Student: How does a nanobody hold a largely helical surface where leucines and glycines lie among charged side chains? The target is a clostridial anti-sigma factor antagonist.

Target: MRLLHKKIGNTLVIRPEGELDMSVAEPFRQGVDQLLEQHPGCDLCLDLEAVSFIDSSGLGVILGRYKKLSATRLKMSICSPRPPVKRILELSGVMRIMPVYDSLEQLAQM

Starting nanobody: QVQLVETGGGLVQPGGSLRLSCTASGFDSDYLLATWYRQAPGKQRELVAVIYGLIDTTNYTDSVRGRFTISRDNTKNMVYLQMNSLKPEDTAVYYCNVDDAPSWGQGTQVTVSS

Computed backbone of the complex, before any changes:
């Protein structure tokens, strides 16, 4: 799975593309974990601008990374979710445990 | 290692009921997501029901809405699927999963004979 990434301050921003479903859940999880290992001590932001769809499998990866980061007192956030994806984030309660920004510019101002 | 064990399947007539159970071991009881999937012969595994542990809400695929109920008991590390008004199209192997557990259990066979 192709994962574009960059650092903004002490935050690793990862931008997955396409549909985050059962078919890509494992390579997505491994890709995020590999990047986190390469950038120890960074907070994580998932830039979902290029994500058209997410199901419970993709959401499971997001929540698993949240638990992993929380265990080491690092923060996780999401930016730029499209309306269908944002609805899933609302229904699952993700917005209660991490910031969800409308754009990457909001993260960069911090 | 997360280990998942599904039980409660069996042979039932249309209109009948079954209650599936999922035991999750090898992880703490603070999972944030629990899901039931099913796979009929020759078909892809599909979502059946999900419970979002953060706000304790549920969702279902349209074909089972109103007939199936997902629930959990965190004190026992158990996830359940109550299946009512069963139809032949519900025939499948049922699997559970929690959070992003990388392995699947063997599943439990549900057969609804017409």
């Amino acid at each position: 799975m192709r994962l574009l990434h960059k650092k903004i301050g002490n935050t690793l921003v990862i931008r997955p593309e396409g549909e985050l479903d059962m078919s890509v859940a494992e390579p997505f999880r491994q890709g995020v974990d590999q990047l986190l290992e390469q950038h120890p001590g960074c907070d994580l932001c998932l830039d979902l601008e290029a994500v058209s769809f997410i199901d419970s499998s993709g959401l499971g990866v997001i929540l698993g990374r949240y638990k992993k980061l929380s265990a080491t007192r690092l923060k996780m956030s999401i930016c730029s979710p499209r309306p269908p994806v944002k609805r899933i984030l609302e229904l699952s309660g993700v917005m209660r445990i991490m910031p969800v920004y409308d754009s990457l510019e909001q993260l960069a101002q911090m | 290692q997360v280990q998942l064990v599904e039980t409660g399947g069996g042979l039932v007539q249309p209109g009948g009921s079954l209650r599936l159970s999922c035991t999750a071991s090898g992880f703490d009881s603070d999972y944030l997501l629990a899901t039931w999937y099913r796979q009929a012969p020759g078909k892809q595994r599909e979502l059946v029901a999900v419970i979002y542990g953060l706000i304790d809400t549920t969702n279902y695929t349209d074909s089972v809405r109103g007939r199936f109920t997902i629930s959990r008991d965190n004190t026992k590390n158990m996830v359940y699927l109550q299946m009512n008004s069963l139809k032949p199209e519900d025939t499948a192997v049922y699997y559970c999963n929690v959070d992003d557990a990388p392995s699947w259990g063997q599943g439990t066979q549900v057969t609804v004979s017409s």

Tutor: It has to cover greasy patches while finding partners for nearby charges. Every structure and outcome here is computed, with the modelled interface as the basis for judgment. Numbering runs sequentially along each chain, without an antibody scheme. Mutations are always the binder's, and each variant is compared with the best design so far, the incumbent.

Student: I only have budget for variants that improve binding. Does L54W, I55A, D100Y qualify? In CDR2, L54 touches target G93 and I97, and I55 touches target S92, G93 and R96. In CDR3, D100 lies against target G64 and forms a salt bridge with R65.

Tutor: It doesn't; predicted binding goes down. No reliable pose emerges, but tyrosine cannot supply the aspartate's charge, which may contribute.

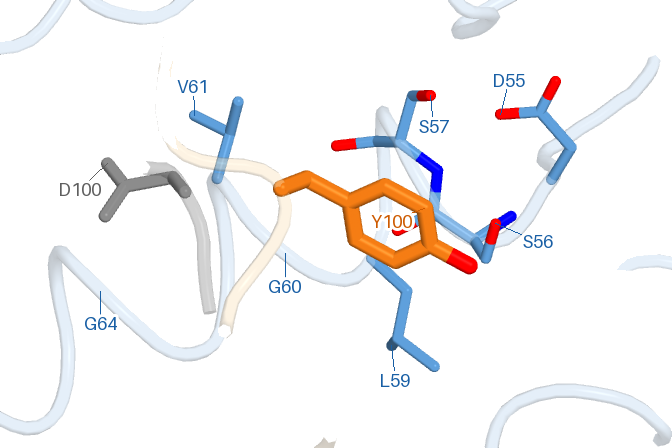
D100Y near target G60 and G64, with the old side chain gray, the new one orange and target residues blue. The close-ups each come from a single predicted structure, whose polar contacts are dashed; the description keeps to bonds found in a majority of the models.

Student: What happens to binding with L33F, Y52F, I55D? L33, in CDR1, rests on target S56 and L59; Y52, in CDR2, on target L59, L91 and S92.

Tutor: It likely drops sharply, and the model cannot place the binder confidently. Crowding at 33 or a charge replacing isoleucine's nonpolar contacts could be responsible.

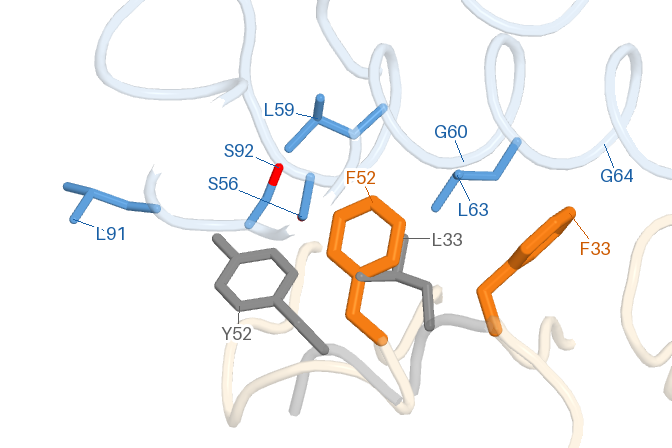
L33F and Y52F near target S56, L59 and L91.

Student: Would L33V with D100E, at those same contacts, tighten or loosen the grip?

Tutor: Loosen it, by prediction, with the pose uncertain. Glutamate keeps the charge but reaches farther, while valine is shorter than leucine, so either may spoil the fit.

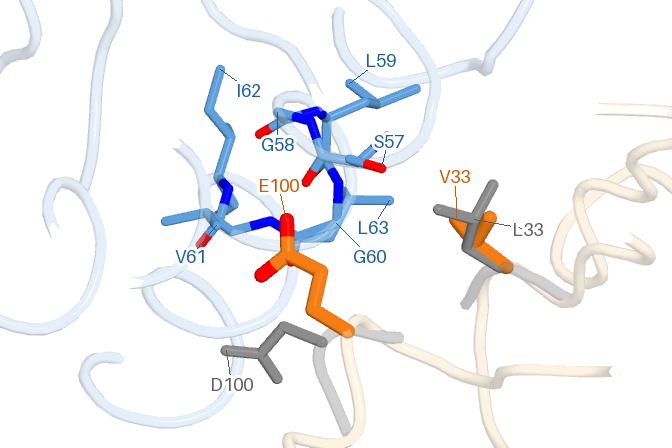
D100E and L33V near target L59 and G60.

Student: True or false: L33F with D100T, changing the neighbors of target L59 and R65, would boost affinity.

Tutor: False; predicted affinity falls steeply, and no convincing complex forms. Threonine gives up the salt bridge, though phenylalanine also features in an earlier large loss.

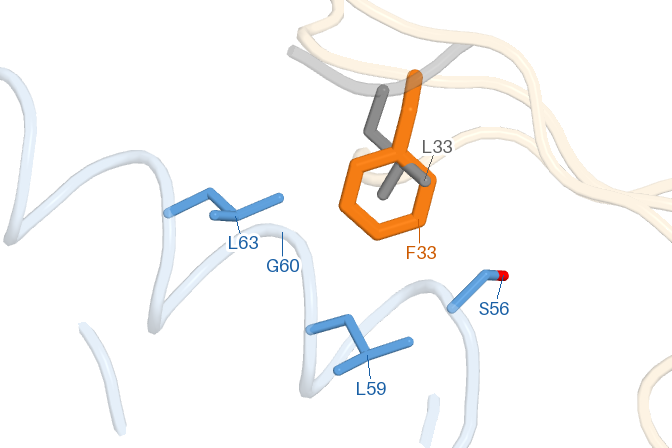
L33F near target S56, L59 and G60.

Student: What's the likely effect of D99N with D100E? These CDR3 aspartates pair with target K67 and R65, respectively.

Tutor: Likely a loss in binding, without a dependable pose. Asparagine keeps aspartate's size but not its charge, plausibly weakening the attraction to lysine.

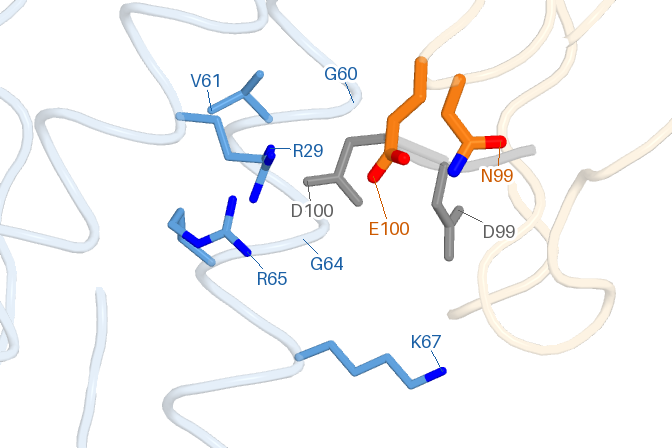
D100E and D99N near target R29, R65 and K67.

Student: Classify Y31E with L32I as affinity-enhancing, affinity-reducing or neutral. In CDR1, Y31 grazes target K67, and L32 lies against target L63 and K67.

Tutor: Strongly affinity-reducing in the prediction, with placement unresolved. Isoleucine branches closer to the backbone than leucine and may fit less well, but the glutamate could matter too.

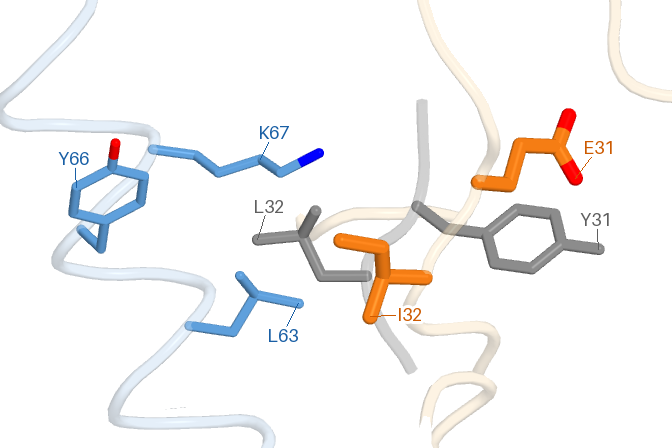
L32I and Y31E near target L63, Y66 and K67.

Student: Does L33M with D100P earn a place in my budget? Again, these sit by target L59 and R65.

Tutor: It doesn't; expected binding goes far down. There is no trustworthy structure, but proline removes the charge and constrains the backbone, possibly distorting CDR3.

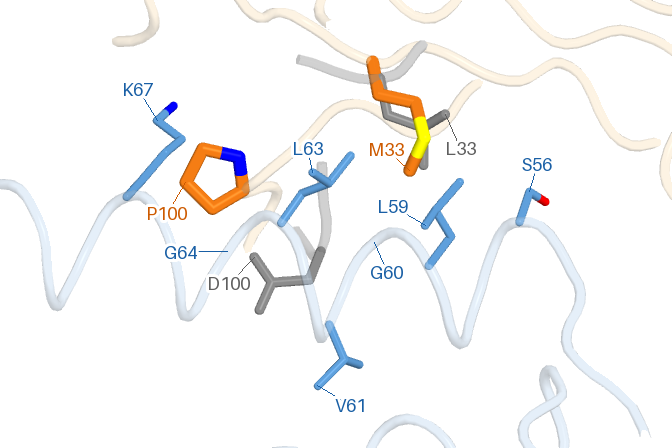
L33M and D100P near target L59, G60 and G64.

Student: What happens with L33Q, Y52L, T57S? L33 and Y52 share target L59, while binder T57 in CDR2 just brushes target L91.

Tutor: Binding likely rises greatly, and this becomes the incumbent. The pose shifts: Q33 lies on target G60, L52 on target S56 and L59, and binder S57 skims target S56. Binder L32 adds target Y66. Framework Y37 gives up target M22, S56 and S57 to touch and hydrogen-bond with target E26. Smaller leucine may let the binder resettle, while glutamine suits the backbone that glycine leaves exposed. No single mutation can claim the gain.

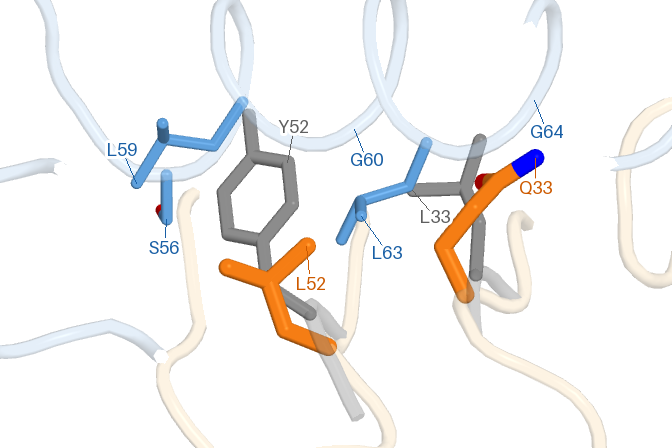
Y52L and L33Q near target S56, L59 and G60.

Student: Would L32R, T58Y, D99E tighten or loosen the grip? L32 now touches target L63, Y66 and K67, binder T58 grazes target S56, and D99 pairs with target K67.

Tutor: Loosen it considerably, the prediction says, leaving no settled pose. Arginine would bring positive charge to a greasy patch beside a lysine, one plausible cause.

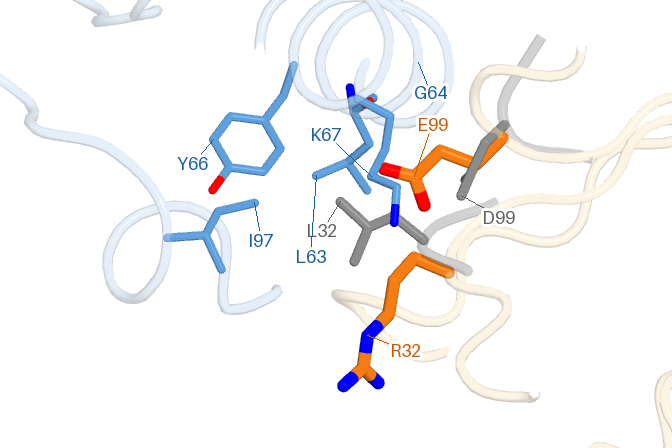
D99E and L32R near target L63, Y66 and K67.

Student: True or false: L32F with N59S would boost affinity. L32 holds that same patch, and N59 in CDR2 hydrogen-bonds to target D55.

Tutor: False; modelled affinity drops heavily, and the docking is uncertain. The ring may be the wrong shape, or serine too short to reach target D55.

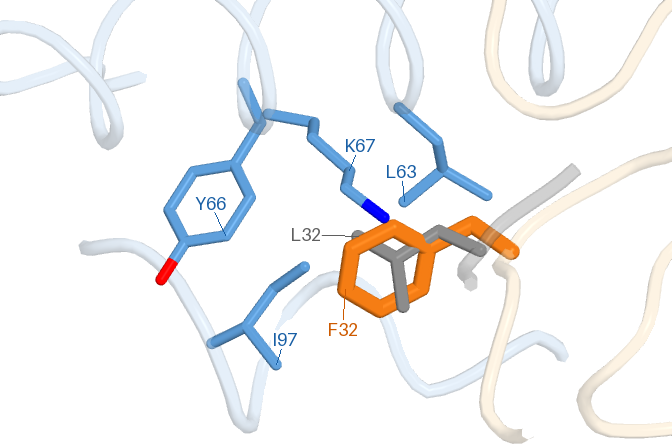
L32F near target L63, Y66 and K67.

Student: What's the likely effect of S29G with Y31L? Neither CDR1 residue keeps a steady contact with the target.

Tutor: Likely a gain in binding, and both are carried forward. Neither new residue makes steady contact either, so contacts don't explain it. A change in the loop's preferred shape is one possibility.

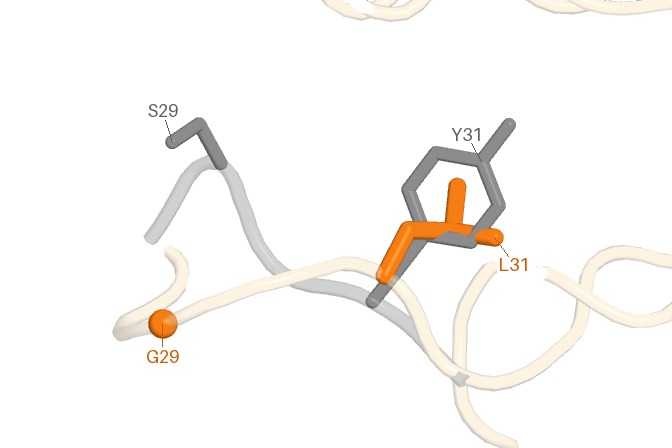
S29G and Y31L, with no target residue close enough to be drawn.

Student: How would you classify L32W, L54F, D99Y? L32 covers target L63, Y66 and K67, L54 touches target G93, and D99 pairs with target K67.

Tutor: Predicted to be strongly affinity-reducing, with no credible pose. Three larger aromatic side chains may crowd the interface, and tyrosine forfeits the salt bridge.

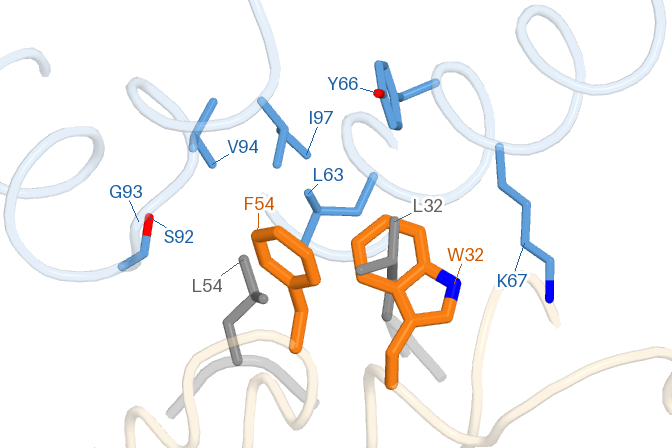
L32W and L54F near target L63, Y66, G93 and I97.

Student: Does D30N, L52K, T58H qualify for my budget? The backbone of D30 in CDR1 hydrogen-bonds to target K67, L52 rests on target S56 and L59, and T58 brushes target S56.

Tutor: It doesn't; computed binding goes down a long way. The arrangement is unresolved, but lysine's charge would probably be costly against the target's leucine.

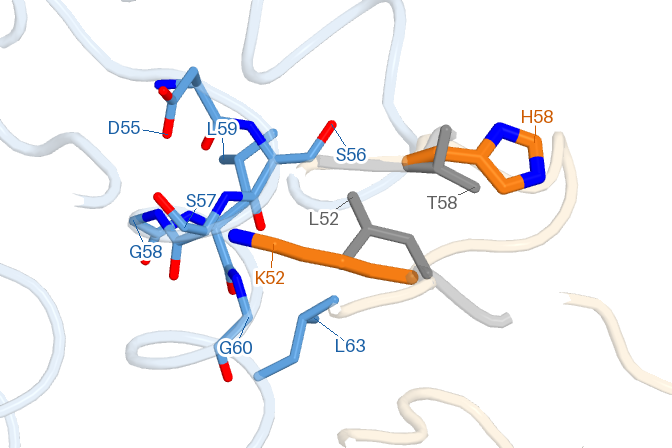
L52K and T58H near target D55, S56 and L59.

Student: What happens with G53L and T58S in CDR2? G53 has no lasting target contact, and T58 only skims target S56.

Tutor: Binding likely goes up, making this the incumbent. L53 has no steady contact, and S58 still only skims target S56. Elsewhere, though, L32 gains target I97, and Q33 gains a hydrogen bond to the backbone of target G60. The benefit seems indirect, perhaps through loop shape.

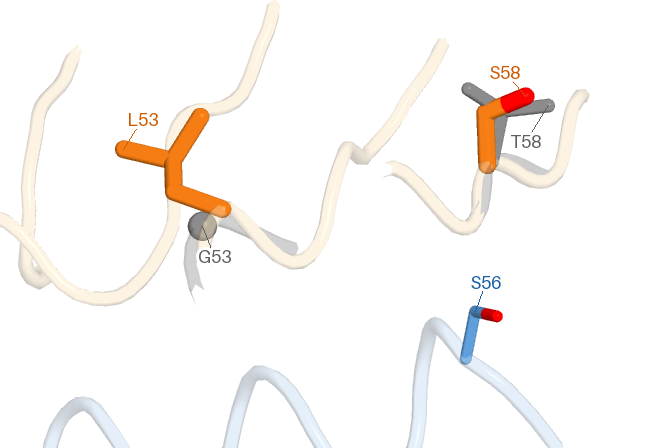
T58S and G53L, shown with target S56.

Student: Would L31R, V50A, L52H tighten or loosen things? L31 now grazes target K67, binder V50 sits on target S56 and S57, and L52 on target S56 and L59.

Tutor: Loosen them, as modelled. The pose shifts: R31 has no steady contact, A50 only brushes target S56, and H52 moves to target S92. Q33 trades target G60 for a hydrogen bond to the S56 backbone, Y37 regains target M22 and S57, and L32 loses target I97. Reduced nonpolar packing at 50 and 52 may let the binder slide.

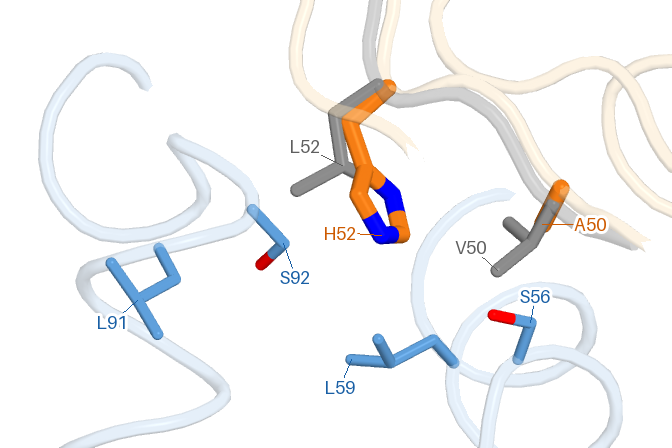
L52H and V50A near target S56, L59 and S92.

Student: True or false: L52T, D99E, D100R would boost affinity. L52 covers target S56 and L59, and D99 pairs with target K67. D100 now touches target G64 and forms salt bridges with both R29 and R65.

Tutor: False; predicted affinity plunges. In a different pose, T52 touches target L63 and hydrogen-bonds to the S92 backbone, E99 lies on target G60, and R100 finds no steady partner. The salt bridges from both positions vanish, plausibly because the target's arginines repel the new one.

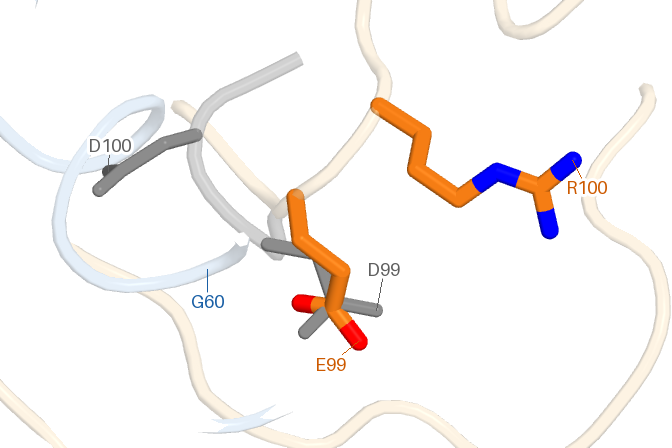
D100R and D99E, shown with target G60.

Student: What's the likely effect of Q33P, L52I, S58T? Q33 touches and hydrogen-bonds to target G60, while L52 and S58 border target S56.

Tutor: Likely a large loss, with no reliable placement. Proline cannot donate that hydrogen bond, and isoleucine's branching may pack differently.

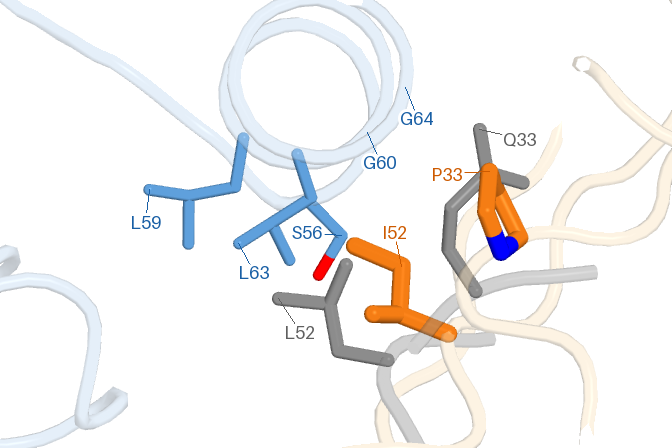
L52I and Q33P near target S56, L59 and G60.

Student: Classify D30T with D99E. Both aspartates engage target K67, D30 through its backbone and D99 through its side chain.

Tutor: Strongly affinity-reducing, by computation, and the pose is in doubt. Glutamate may misplace the charge, or losing D30 may alter CDR1 or the attraction to lysine.

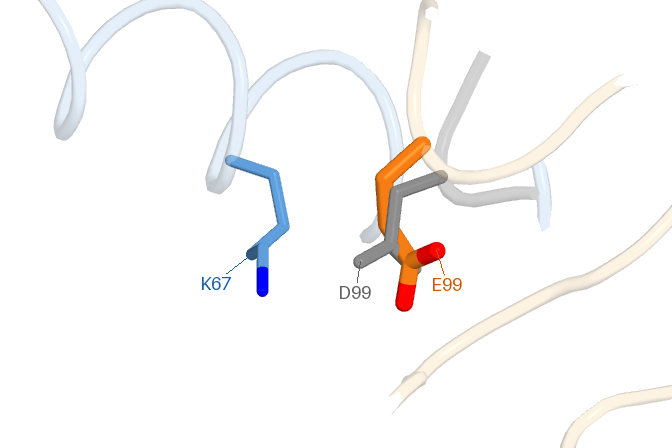
D99E near target K67.

Student: Is D30V with Q33N worth my budget? D30 hydrogen-bonds to target K67, and Q33 both hydrogen-bonds to and rests on target G60.

Tutor: It isn't; predicted binding falls greatly. Yet both hydrogen bonds survive, and binder N59 gains target M22. Shorter N33 no longer rests on target G60, and V30 removes a charge near target K67, but the contacts hardly explain so large a loss.

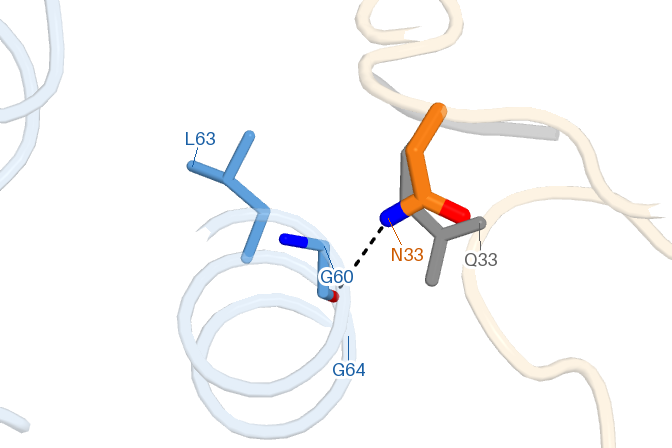
Q33N near target G60, L63 and G64.

Student: Which design comes out best overall?

Tutor: The one carrying S29G, Y31L, L33Q, Y52L, G53L, T57S and T58S. Its interface is confidently modelled, and its predicted binding is far better than the start's.

Best design: QVQLVETGGGLVQPGGSLRLSCTASGFDGDLLQATWYRQAPGKQRELVAVILLLIDSSNYTDSVRGRFTISRDNTKNMVYLQMNSLKPEDTAVYYCNVDDAPSWGQGTQVTVSS

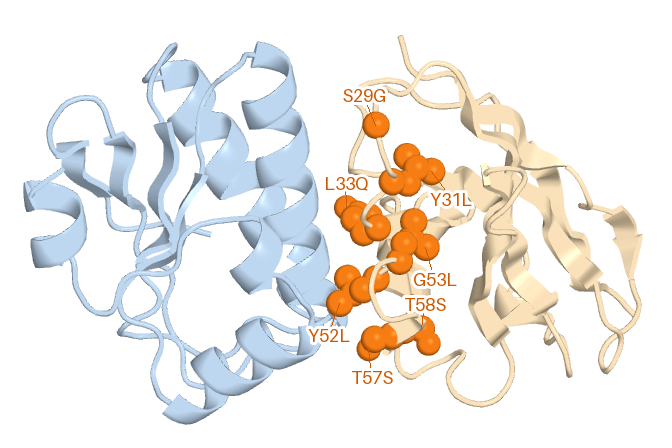
The whole final complex, target pale blue and binder pale orange, with side chains changed from the start as orange spheres.

Student: So what does this target want from a binder?

Tutor: The predictions favor aliphatic side chains on its nonpolar surface: binder L32 against target L63, Y66, K67 and I97, L52 against target S56 and L59, and V50 against target S56 and S57. Binder L54 and I55 add target I97 and S92, and framework L47 meets target M22 and E26.

They favor glutamine at binder 33 for the backbone of target G60, and aspartates at 99 and 100 for target K67 and for R29 and R65. Further hydrogen bonds join the binder's D30 backbone to target K67, Y37 to target E26 and R29, S57 to target S56, and N59 to target D55.

They disfavor variants with aromatic rings at 32 or 33, positive charge at 32, 52 or 100, or a replacement for any of the aspartates at 30, 99 and 100, even glutamate at the last two. Since mutations always come in groups here, each preference remains an inference.